The nanobody covers a patch of the ribonuclease P protein component from Cytophagales where a helix lies beside several strands. Hydrophobic side chains fill the middle of this surface, with lysines and arginines around them.

Target sequence: MSQTFKKYERLCHKKVIESLFDRGNPLNKSFAVYPIRVIYQKTEKEQLAPKVLFSVSKRSFKKAVDRNLLKRRLREAYRLHKSLVSNPQLNIVFLYTPRVETSYQEIEKAMVSILQRIQ

Starting nanobody: QVQLVESGGGLVQAGGSLRLSCAASGFTSDIFVMAWYRQAPGKQRELVAAIILGDDPIYADFVKGRFTISRGNAKNTVYLQMNSLSVEDTAVYYCATLVFYSDDSYKSYWGQGTQVTVSS

Predicted structure:
Amino acid sequence: MSQTFKKYERLCHKKVIESLFDRGNPLNKSFAVYPIRVIYQKTEKEQLAPKVLFSVSKRSFKKAVDRNLLKRRLREAYRLHKSLVSNPQLNIVFLYTPRVETSYQEIEKAMVSILQRIQ
Amino acid sequence: QVQLVESGGGLVQAGGSLRLSCAASGFTSDIFVMAWYRQAPGKQRELVAAIILGDDPIYADFVKGRFTISRGNAKNTVYLQMNSLSVEDTAVYYCATLVFYSDDSYKSYWGQGTQVTVSS
Repeated sequence: MSQTFKKYERLCHKKVIESLFDRGNPLNKSFAVYPIRVIYQKTEKEQLAPKVLFSVSKRSFKKAVDRNLLKRRLREAYRLHKSLVSNPQLNIVFLYTPRVETSYQEIEKAMVSILQRIQ
Repeated sequence: QVQLVESGGGLVQAGGSLRLSCAASGFTSDIFVMAWYRQAPGKQRELVAAIILGDDPIYADFVKGRFTISRGNAKNTVYLQMNSLSVEDTAVYYCATLVFYSDDSYKSYWGQGTQVTVSS
């Protein structure tokens, strides 16, 4: 992808991170459904869809190919099931928590469960 | 018990450099995000740079390649290398972190700040 696409992704991630540090907003929520932990909050800013971030720790997976595979699985699971989230005014971080690889099916099952719970 | 201690601030001439450090102690959980914020007098606090779980760093647009955030070796330490400083970079710089706890909560922690003053 072009450098312009990577810049756009980084700007979206910046906005999500800034929202998590907003100490005037007590609405931050977090829970886990193995292998994913989610952090989310409602935003007052008008947006057409949730802003999302997918993270896999370098401390857990030293090879970039492994992290990119897991991020791709998280993104695809979200893409296929994002209609389960009716509220577009959400900023959401999905964290892959284990130190071992899990299957797409496990990731997808967890994502569906998470998306059904967040509102 | 959780403490964030910033250091490395001071007075520097425009065009100069400073390296800020933040040492985080007292954590029993993994740190999710380590970040630098800054606040100039009369202005709102703004994100300068952040690292999420060791992913690629994120920078505010005003950084324009002048600053570099990095983590120390296996410790909860973060650095901000600031180059090509201008008067507009004068502010109190804060180290901040997000930490997860086993009860599905998370909390942000903030240092007391370190003053950076850039003279022309």

Every structure and outcome here is computed, and none has been measured. Numbering runs sequentially along each chain, with no antibody scheme. Each round mutates the current lead, meaning the best design so far, and residues belong to the nanobody unless assigned to the target.

## Round 1: Position 55

The CDR2 mutation p.Asp55Leu is predicted to be harmful. Asp55 forms a hydrogen bond with target Ser55 and a salt bridge with target Lys71. A leucine side chain can do neither, and rests against target Leu53 instead. That hydrophobic contact seems a poor trade for two polar ones, and the starting design remains the current lead.

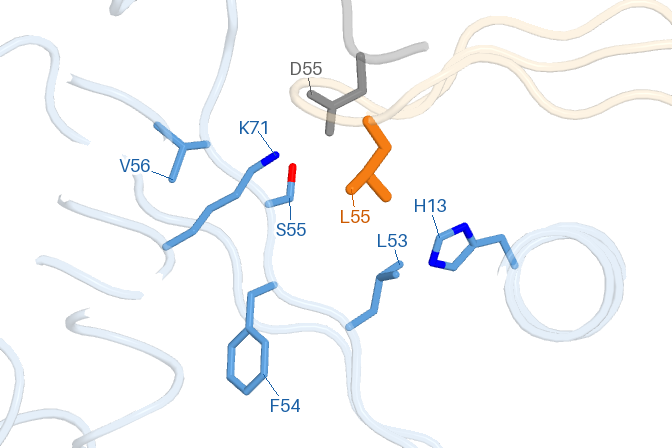
Close-up of p.Asp55Leu, with the old side chain gray, the new one orange, and target residues including Leu53, Ser55 and Lys71 blue. In every panel, a dashed line is a polar contact in that particular model; some don't hold up in repeat predictions, and the text doesn't count them.

## Round 2: Positions 96 and 104

Together, p.Ala96Leu and p.Asp104Ser in CDR3 are predicted to be harmful, and both are dropped. Leu96 touches target Phe21 as alanine did, but framework Trp110 loses that ring. Ser104 gives up the salt bridge to target Arg37 and most of the contact with target Phe31. Crowding, lost charge or both could be responsible.

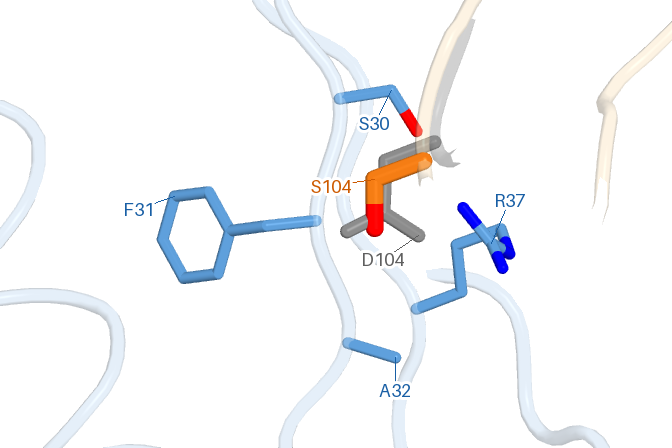
The p.Asp104Ser site with target Ser30, Phe31 and Arg37.

## Round 3: Position 30

In CDR1, p.Asp30Trp is predicted to be harmless, with no gain to carry forward. Aspartate only grazes target Arg59 and Arg99, and tryptophan finds no lasting partner, so this position probably lies too far out to matter much.

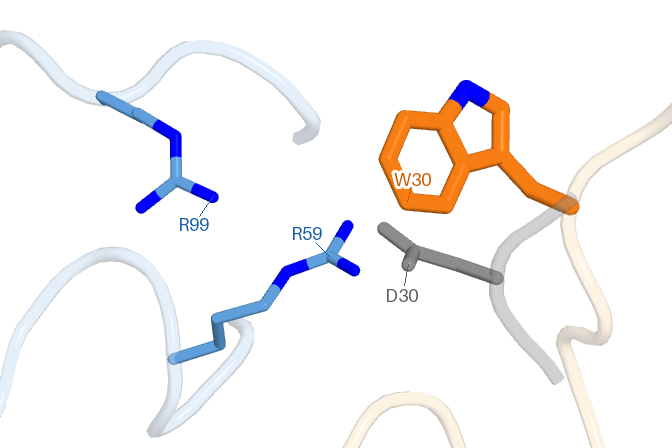
View of p.Asp30Trp with target Arg59 and Arg99.

## Round 4: Positions 54, 56, 104 and 106

The set p.Gly54Tyr, p.Asp56Glu, p.Asp104Glu and p.Tyr106Glu is predicted to be very harmful and is discarded. In the current lead, Gly54 and Asp56 brush target Lys58, Asp104 pairs with target Arg37, and Tyr106 lies against target Asn28, Ser30 and Ile39. Putting a charge beside that isoleucine may be costly, but the variant cannot be placed reliably on the target, so the cause stays open.

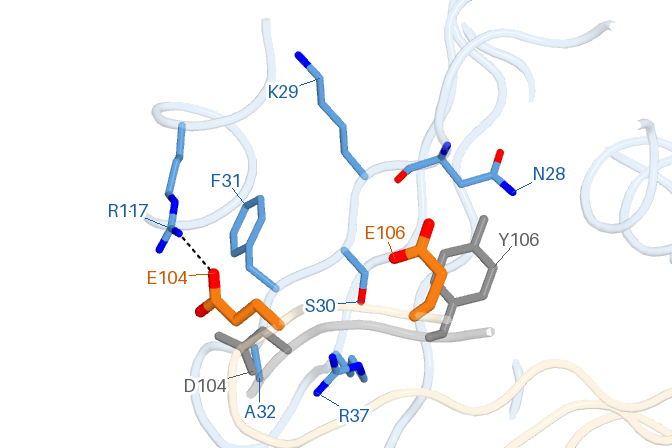
Mutations p.Tyr106Glu and p.Asp104Glu with target Asn28, Ser30, Phe31 and Arg37.

## Round 5: Positions 98 and 100

Combining p.Leu98Pro with p.Phe100Met is predicted to be harmful, so the current lead stands. Within CDR3, Leu98 normally meets target Leu20 and Phe21, while Phe100 meets target Arg37, Ile39 and Leu95. Proline restricts the backbone and might distort the loop, though there is no dependable model of this complex to check.

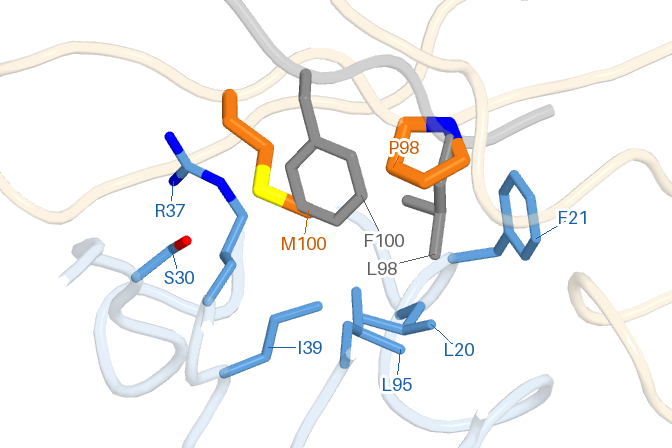
Mutations p.Phe100Met and p.Leu98Pro with target Leu20, Phe21, Arg37 and Ile39.

## Round 6: Positions 97 and 98

The CDR3 pair p.Thr97Trp and p.Leu98Ala is predicted to be neutral and is not kept. Residue 97 hardly reaches target Phe21 at either size, and Ala98 still contacts target Leu20 and Phe21. Phe32 loses its hold on the target's strands, while Val33 and Phe100 pick up target Leu20, which may compensate.

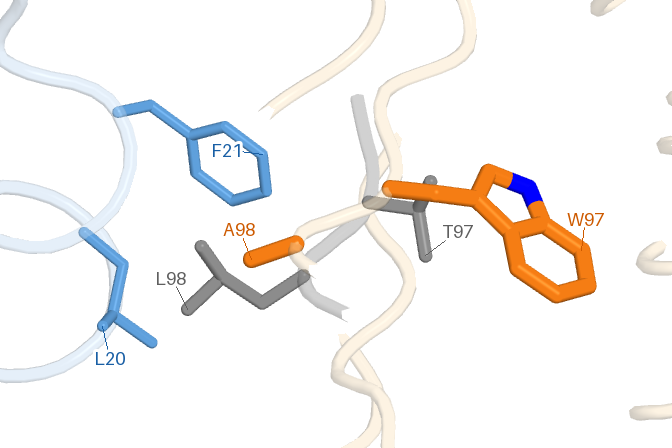
Mutations p.Leu98Ala and p.Thr97Trp beside target Leu20 and Phe21.

## Round 7: Position 55

On its own, p.Asp55Tyr is predicted to be harmful. The ring spreads across target His13, Leu53, Phe54, Ser55 and Lys71 and hydrogen-bonds to the backbone of target Phe54, but aspartate's salt bridge and original hydrogen bond are gone. As with leucine, added packing apparently cannot replace a well-placed carboxylate. Asp55 stays.

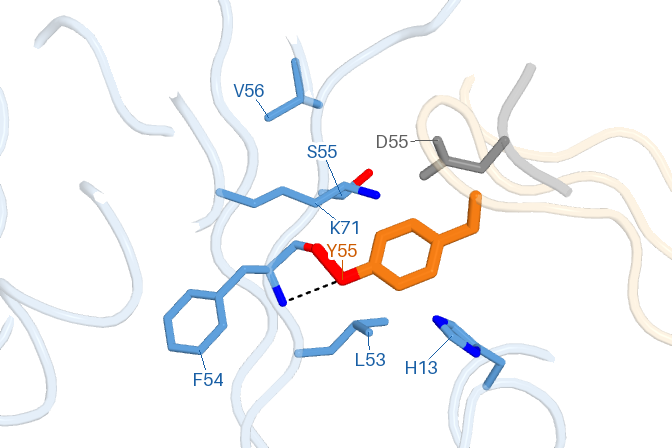
The p.Asp55Tyr site with target His13, Phe54, Ser55 and Lys71.

## Round 8: Positions 32, 56, 96 and 97

Made together, p.Phe32Met, p.Asp56Glu, p.Ala96Phe and p.Thr97Ile are predicted to be strongly harmful, and none is retained. Beforehand, Phe32 in CDR1 sits on target Ile39, Val93 and Leu95, Ala96 adjoins target Phe21, and the other two make only glancing contact. No trustworthy binding arrangement emerges afterward. Bulk at 96 is a suspect shared with round 2, although neither round isolates it.

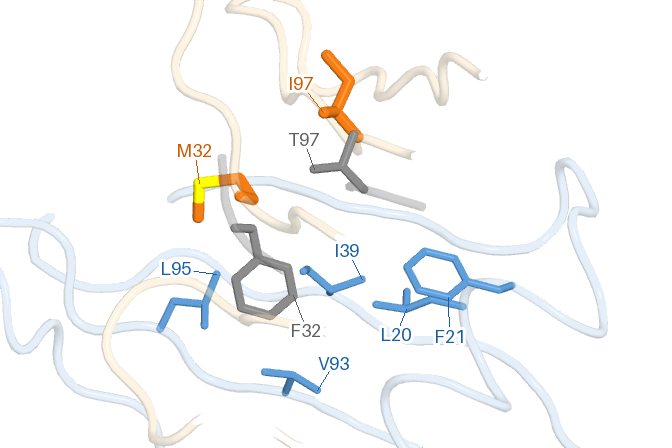
Mutations p.Phe32Met and p.Thr97Ile with target Phe21, Ile39, Val93 and Leu95.

## Round 9: Positions 104 and 106

The mutations p.Asp104Gln and p.Tyr106Asn are predicted to be harmless but no improvement, leaving the current lead in place. Gln104 loses the salt bridge to target Arg37. Asn106 preserves tyrosine's hydrogen bond to target Asn28, though not its packing against target Ser30 and Ile39. Neither original side chain looks essential.

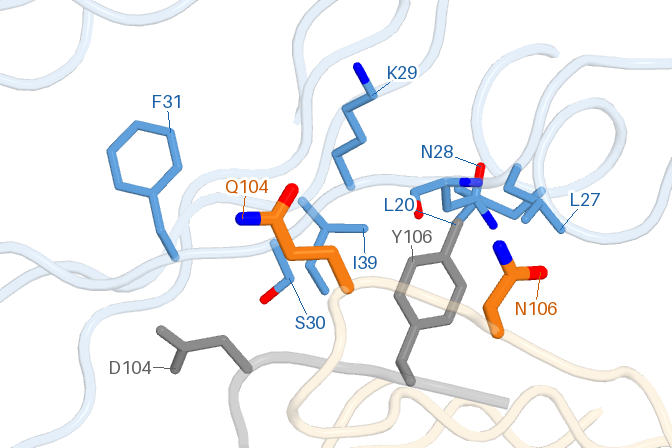
Mutations p.Tyr106Asn and p.Asp104Gln with target Asn28, Ser30, Phe31 and Ile39.

## Round 10: Positions 58 and 106

Pairing p.Ile58Tyr with p.Tyr106Ile is predicted to be neutral, and neither is adopted. In CDR2, Tyr58 extends the contact with target Lys14 to His13 and Ile17 of the same helix. Ile106 keeps tyrosine's packing partners but lacks the hydroxyl to bond with target Asn28. The gains and losses may simply cancel.

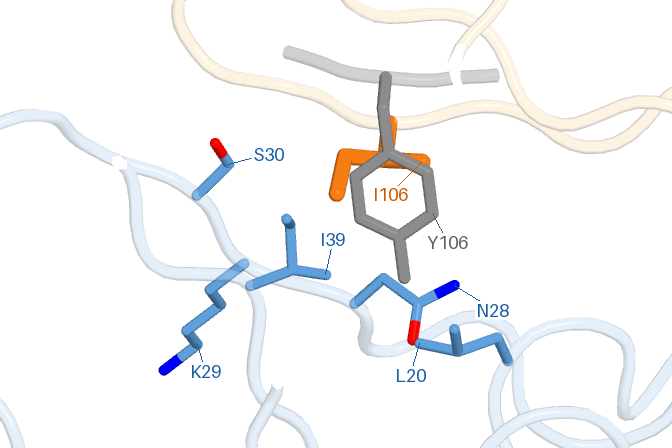
View of p.Tyr106Ile with target Asn28, Ser30 and Ile39.

## Round 11: Positions 53, 57, 58 and 100

As a group, p.Leu53Asn, p.Pro57Ile, p.Ile58Phe and p.Phe100Trp are predicted to be harmless, without displacing the current lead. Asn53 adds a hydrogen bond to target Ser55, and Phe58 adds contact with target Ile17. Trp100 keeps target Arg37 and Leu95 but loses target Ile39, while residue 57 stays off the interface. New contacts do not necessarily add up to a better design.

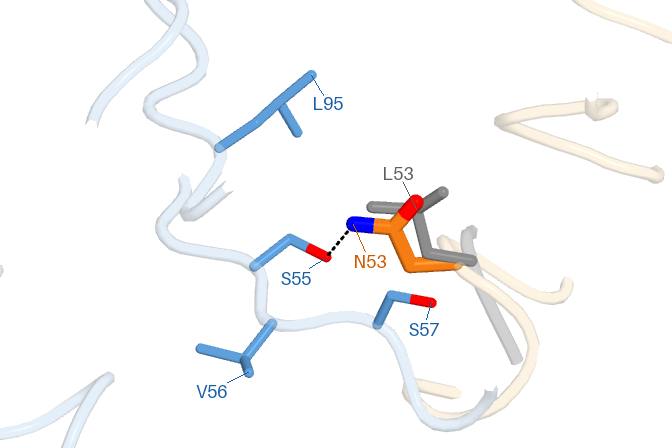
The p.Leu53Asn site with target Ser55, Val56 and Ser57.

## Round 12: Positions 53 and 106

With p.Leu53Asn and p.Tyr106Pro, the effect is predicted to be neutral, so nothing carries forward. Asn53 again bonds to target Ser55, this time losing the backbone bond to target Lys58. Pro106 touches target Asn28 and Ile39 without tyrosine's hydrogen bond. The salt bridge from Asp104 to target Arg37 also disappears, another hint that it is dispensable.

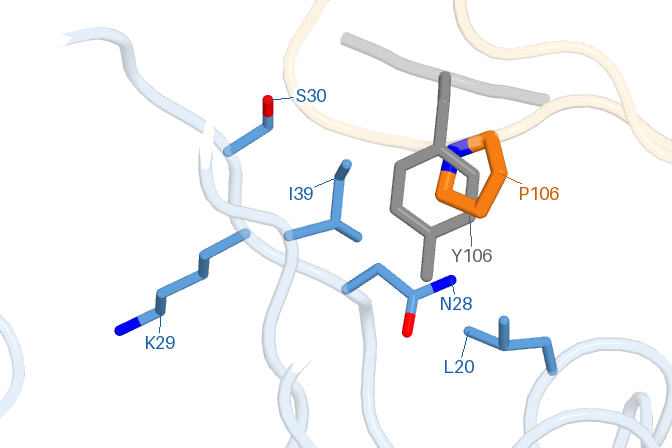
View of p.Tyr106Pro with target Asn28, Ser30 and Ile39.

## Round 13: Positions 32 and 33

In CDR1, p.Phe32His and p.Val33Ile are predicted to be harmless, and the current lead is unchanged. His32 makes none of phenylalanine's hydrophobic contacts, and Ile33 holds target Phe21 while letting go of target Ile17. Meanwhile Asp104 switches from target Arg37 to target Arg117. The ring at 32 seems to contribute less than its contacts suggest.

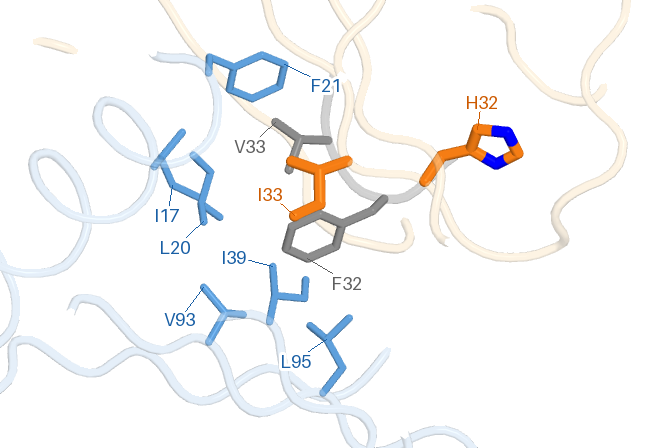
Mutations p.Phe32His and p.Val33Ile with target Ile17, Phe21, Ile39 and Leu95.

## Round 14: Positions 54 and 103

The combination of p.Gly54Glu and p.Asp103Pro is predicted to be very helpful and becomes the current lead. Where glycine only skimmed target Lys58, Glu54 lies against target Arg59, and framework Arg71 no longer sits close to that like charge. In CDR3, Asp103 had no stable partner, whereas the Pro103 backbone accepts a hydrogen bond from target Arg37.

Leu47 and Ile52 also gain backbone hydrogen bonds, to target Glu18 and Ser55 respectively. An acid plausibly suits the target's basic loop, and proline may steady CDR3, but their shares of the gain cannot be separated.

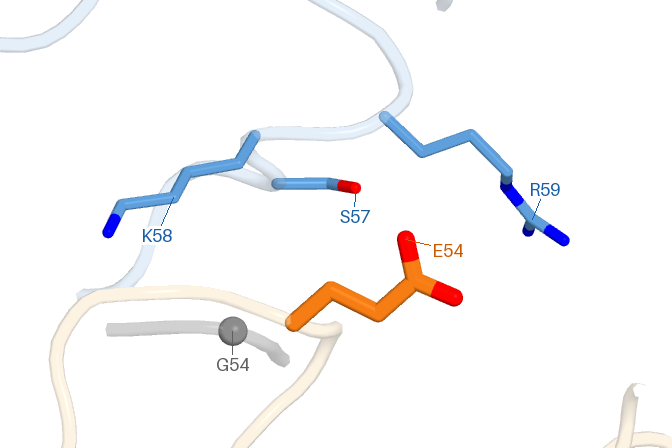
The p.Gly54Glu site with target Ser57, Lys58 and Arg59.

## Round 15: Positions 58, 102, 104 and 105

Adding p.Ile58Tyr, p.Ser102Phe, p.Asp104Ser and p.Ser105Lys is predicted to be very harmful, and all are dropped. Tyr58 covers more of the target helix, and Ser104 retains a backbone bond to target Ser30. However, residues 102 and 105 lose their backbone hydrogen bonds to target Arg37 and Ser30 respectively, and Leu47 loses contacts with the helix. A disturbed CDR3 backbone is one reasonable explanation.

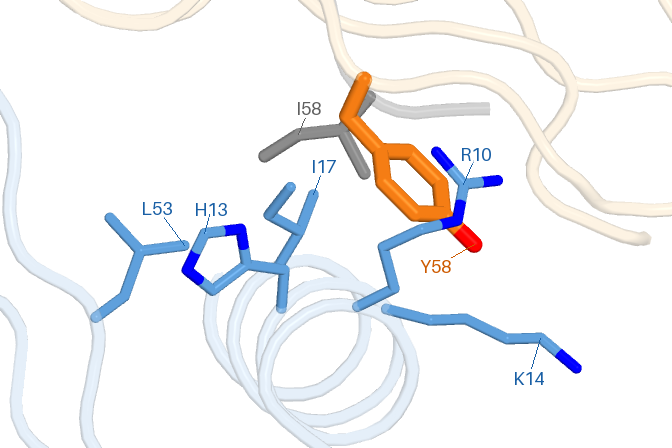
View of p.Ile58Tyr with target His13, Lys14 and Ile17.

## Round 16: Positions 33, 105, 106 and 107

Jointly, p.Val33Ile, p.Ser105Tyr, p.Tyr106Ala and p.Lys107Arg are predicted to be helpful, and all four enter the current lead. Tyr105 trades a backbone bond to target Ser30 for packing against target Leu27 and Lys29. Arg107 reaches target Pro26 and Leu27, where lysine had no steady contact. Ala106 sheds much of tyrosine's packing but keeps its backbone pairing with target Asn28, and Ile33 touches target Phe21 as valine did. Broader coverage of this target strand may explain the gain, though no single mutation can claim it.

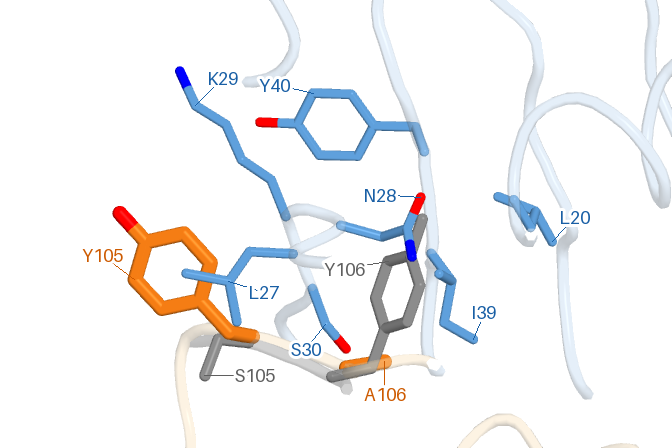
Mutations p.Tyr106Ala and p.Ser105Tyr with target Leu27, Asn28, Lys29 and Ile39.

## Round 17: Positions 52 and 98

The pair p.Ile52Leu and p.Leu98Tyr is predicted to be severely harmful and is rejected. Leu52 keeps isoleucine's partners, target Ile17 and Leu53. Tyr98 stays on target Leu20 and Phe21, exchanging contact with target Ile39 for a hydrogen bond to target Asn28. Further along CDR3, Tyr101 loses target Leu27 and Asp104 loses its backbone bond to target Ser30. The larger ring may shift the loop, but these contacts do not fully explain so large a drop.

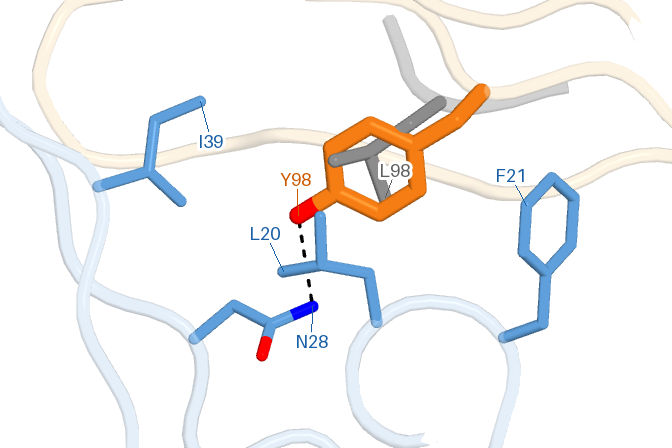
The p.Leu98Tyr site with target Leu20, Phe21, Asn28 and Ile39.

## Round 18: Position 100

The single mutation p.Phe100Glu is predicted to be helpful and joins the current lead. Phenylalanine lay against target Arg37, Ile39 and Leu95, and glutamate replaces that packing with a salt bridge to the arginine. In this version of CDR3, matching the target's charge appears to be worth more than covering its hydrophobic neighbors.

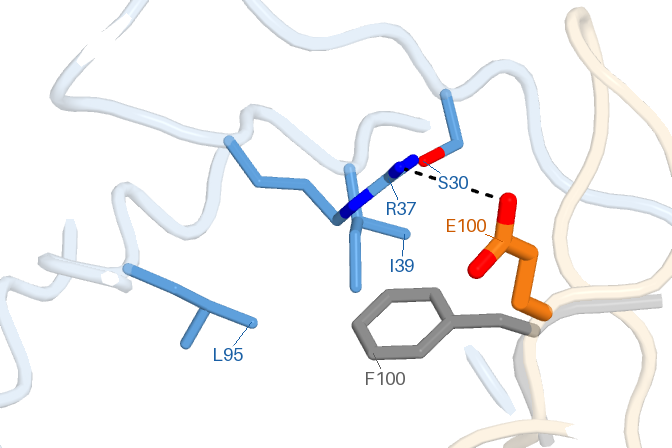
View of p.Phe100Glu with target Arg37, Ile39 and Leu95.

## Round 19: Positions 52 and 106

Introducing p.Ile52Arg and p.Ala106Ser is predicted to be very harmful, so the current lead stands. Ile52 nestles against target Ile17, Leu53 and Ser55, while Ala106 pairs with target Asn28 through its backbone. The variant yields no reliable complex. Serine could in principle keep a backbone bond, which makes a long, charged arginine in a largely hydrophobic site the likelier cause.

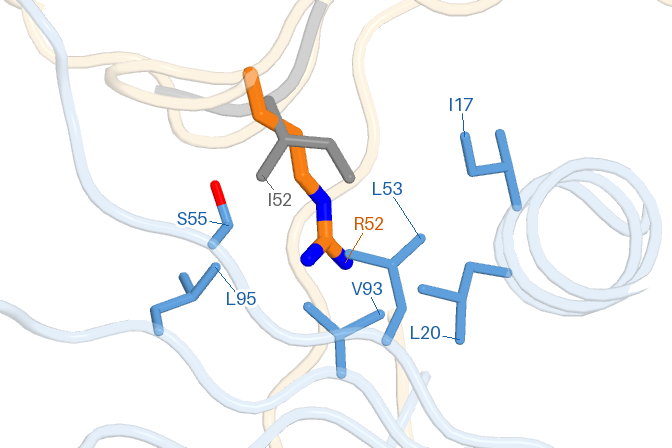
Mutation p.Ile52Arg laid onto the earlier design's pose, with target Ile17, Leu53 and Ser55.

## What this target wants

The best design is the one from round 18, predicted to be far better than the start and modelled with a confident interface. It carries p.Val33Ile, p.Gly54Glu, p.Phe100Glu, p.Asp103Pro, p.Ser105Tyr, p.Tyr106Ala and p.Lys107Arg.

Final nanobody: QVQLVESGGGLVQAGGSLRLSCAASGFTSDIFIMAWYRQAPGKQRELVAAIILEDDPIYADFVKGRFTISRGNAKNTVYLQMNSLSVEDTAVYYCATLVEYSPDYARSYWGQGTQVTVSS

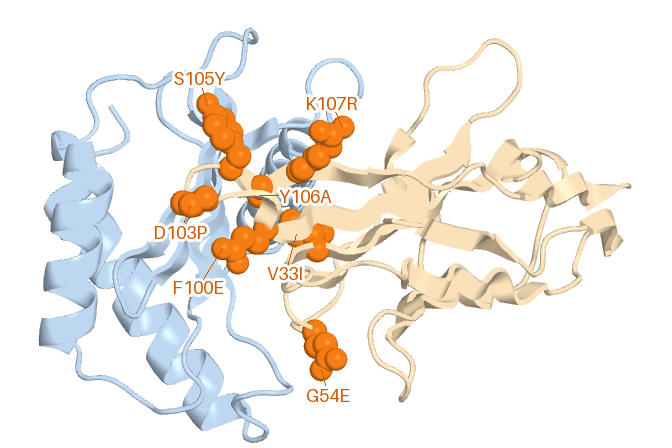
The whole final complex, with the target pale blue, the nanobody pale orange, and side chains that differ from the start as orange spheres.

The predictions favor acids placed opposite the target's basic residues: Glu54 with target Arg59, Asp55 with target Lys71, Asp56 with target Lys58, and Glu100 with target Arg37. Positions 55 and 100 have the clearest support, because single mutations test them.

They also favor a snug hydrophobic center. Ile33, Tyr37, Ala96, Leu98 and Trp110 surround target Phe21, and Ile52 meets target Ile17 and Leu53. Beside this, the backbone at 104, 106 and 108 pairs with target Ser30, Asn28 and Pro26, while the large side chains of Tyr105 and Arg107 cover target Leu27. Positions 30, 32 and 57 appear more forgiving.

The predictions argue against trading Asp55 for a hydrophobic or aromatic residue. More tentatively, since these mutations all come with others, they disfavor bulk at 96, proline or tyrosine at 98, replacing Ile52, and changes that break the backbone hydrogen bonds between CDR3 and the target without adding contacts to make up for them.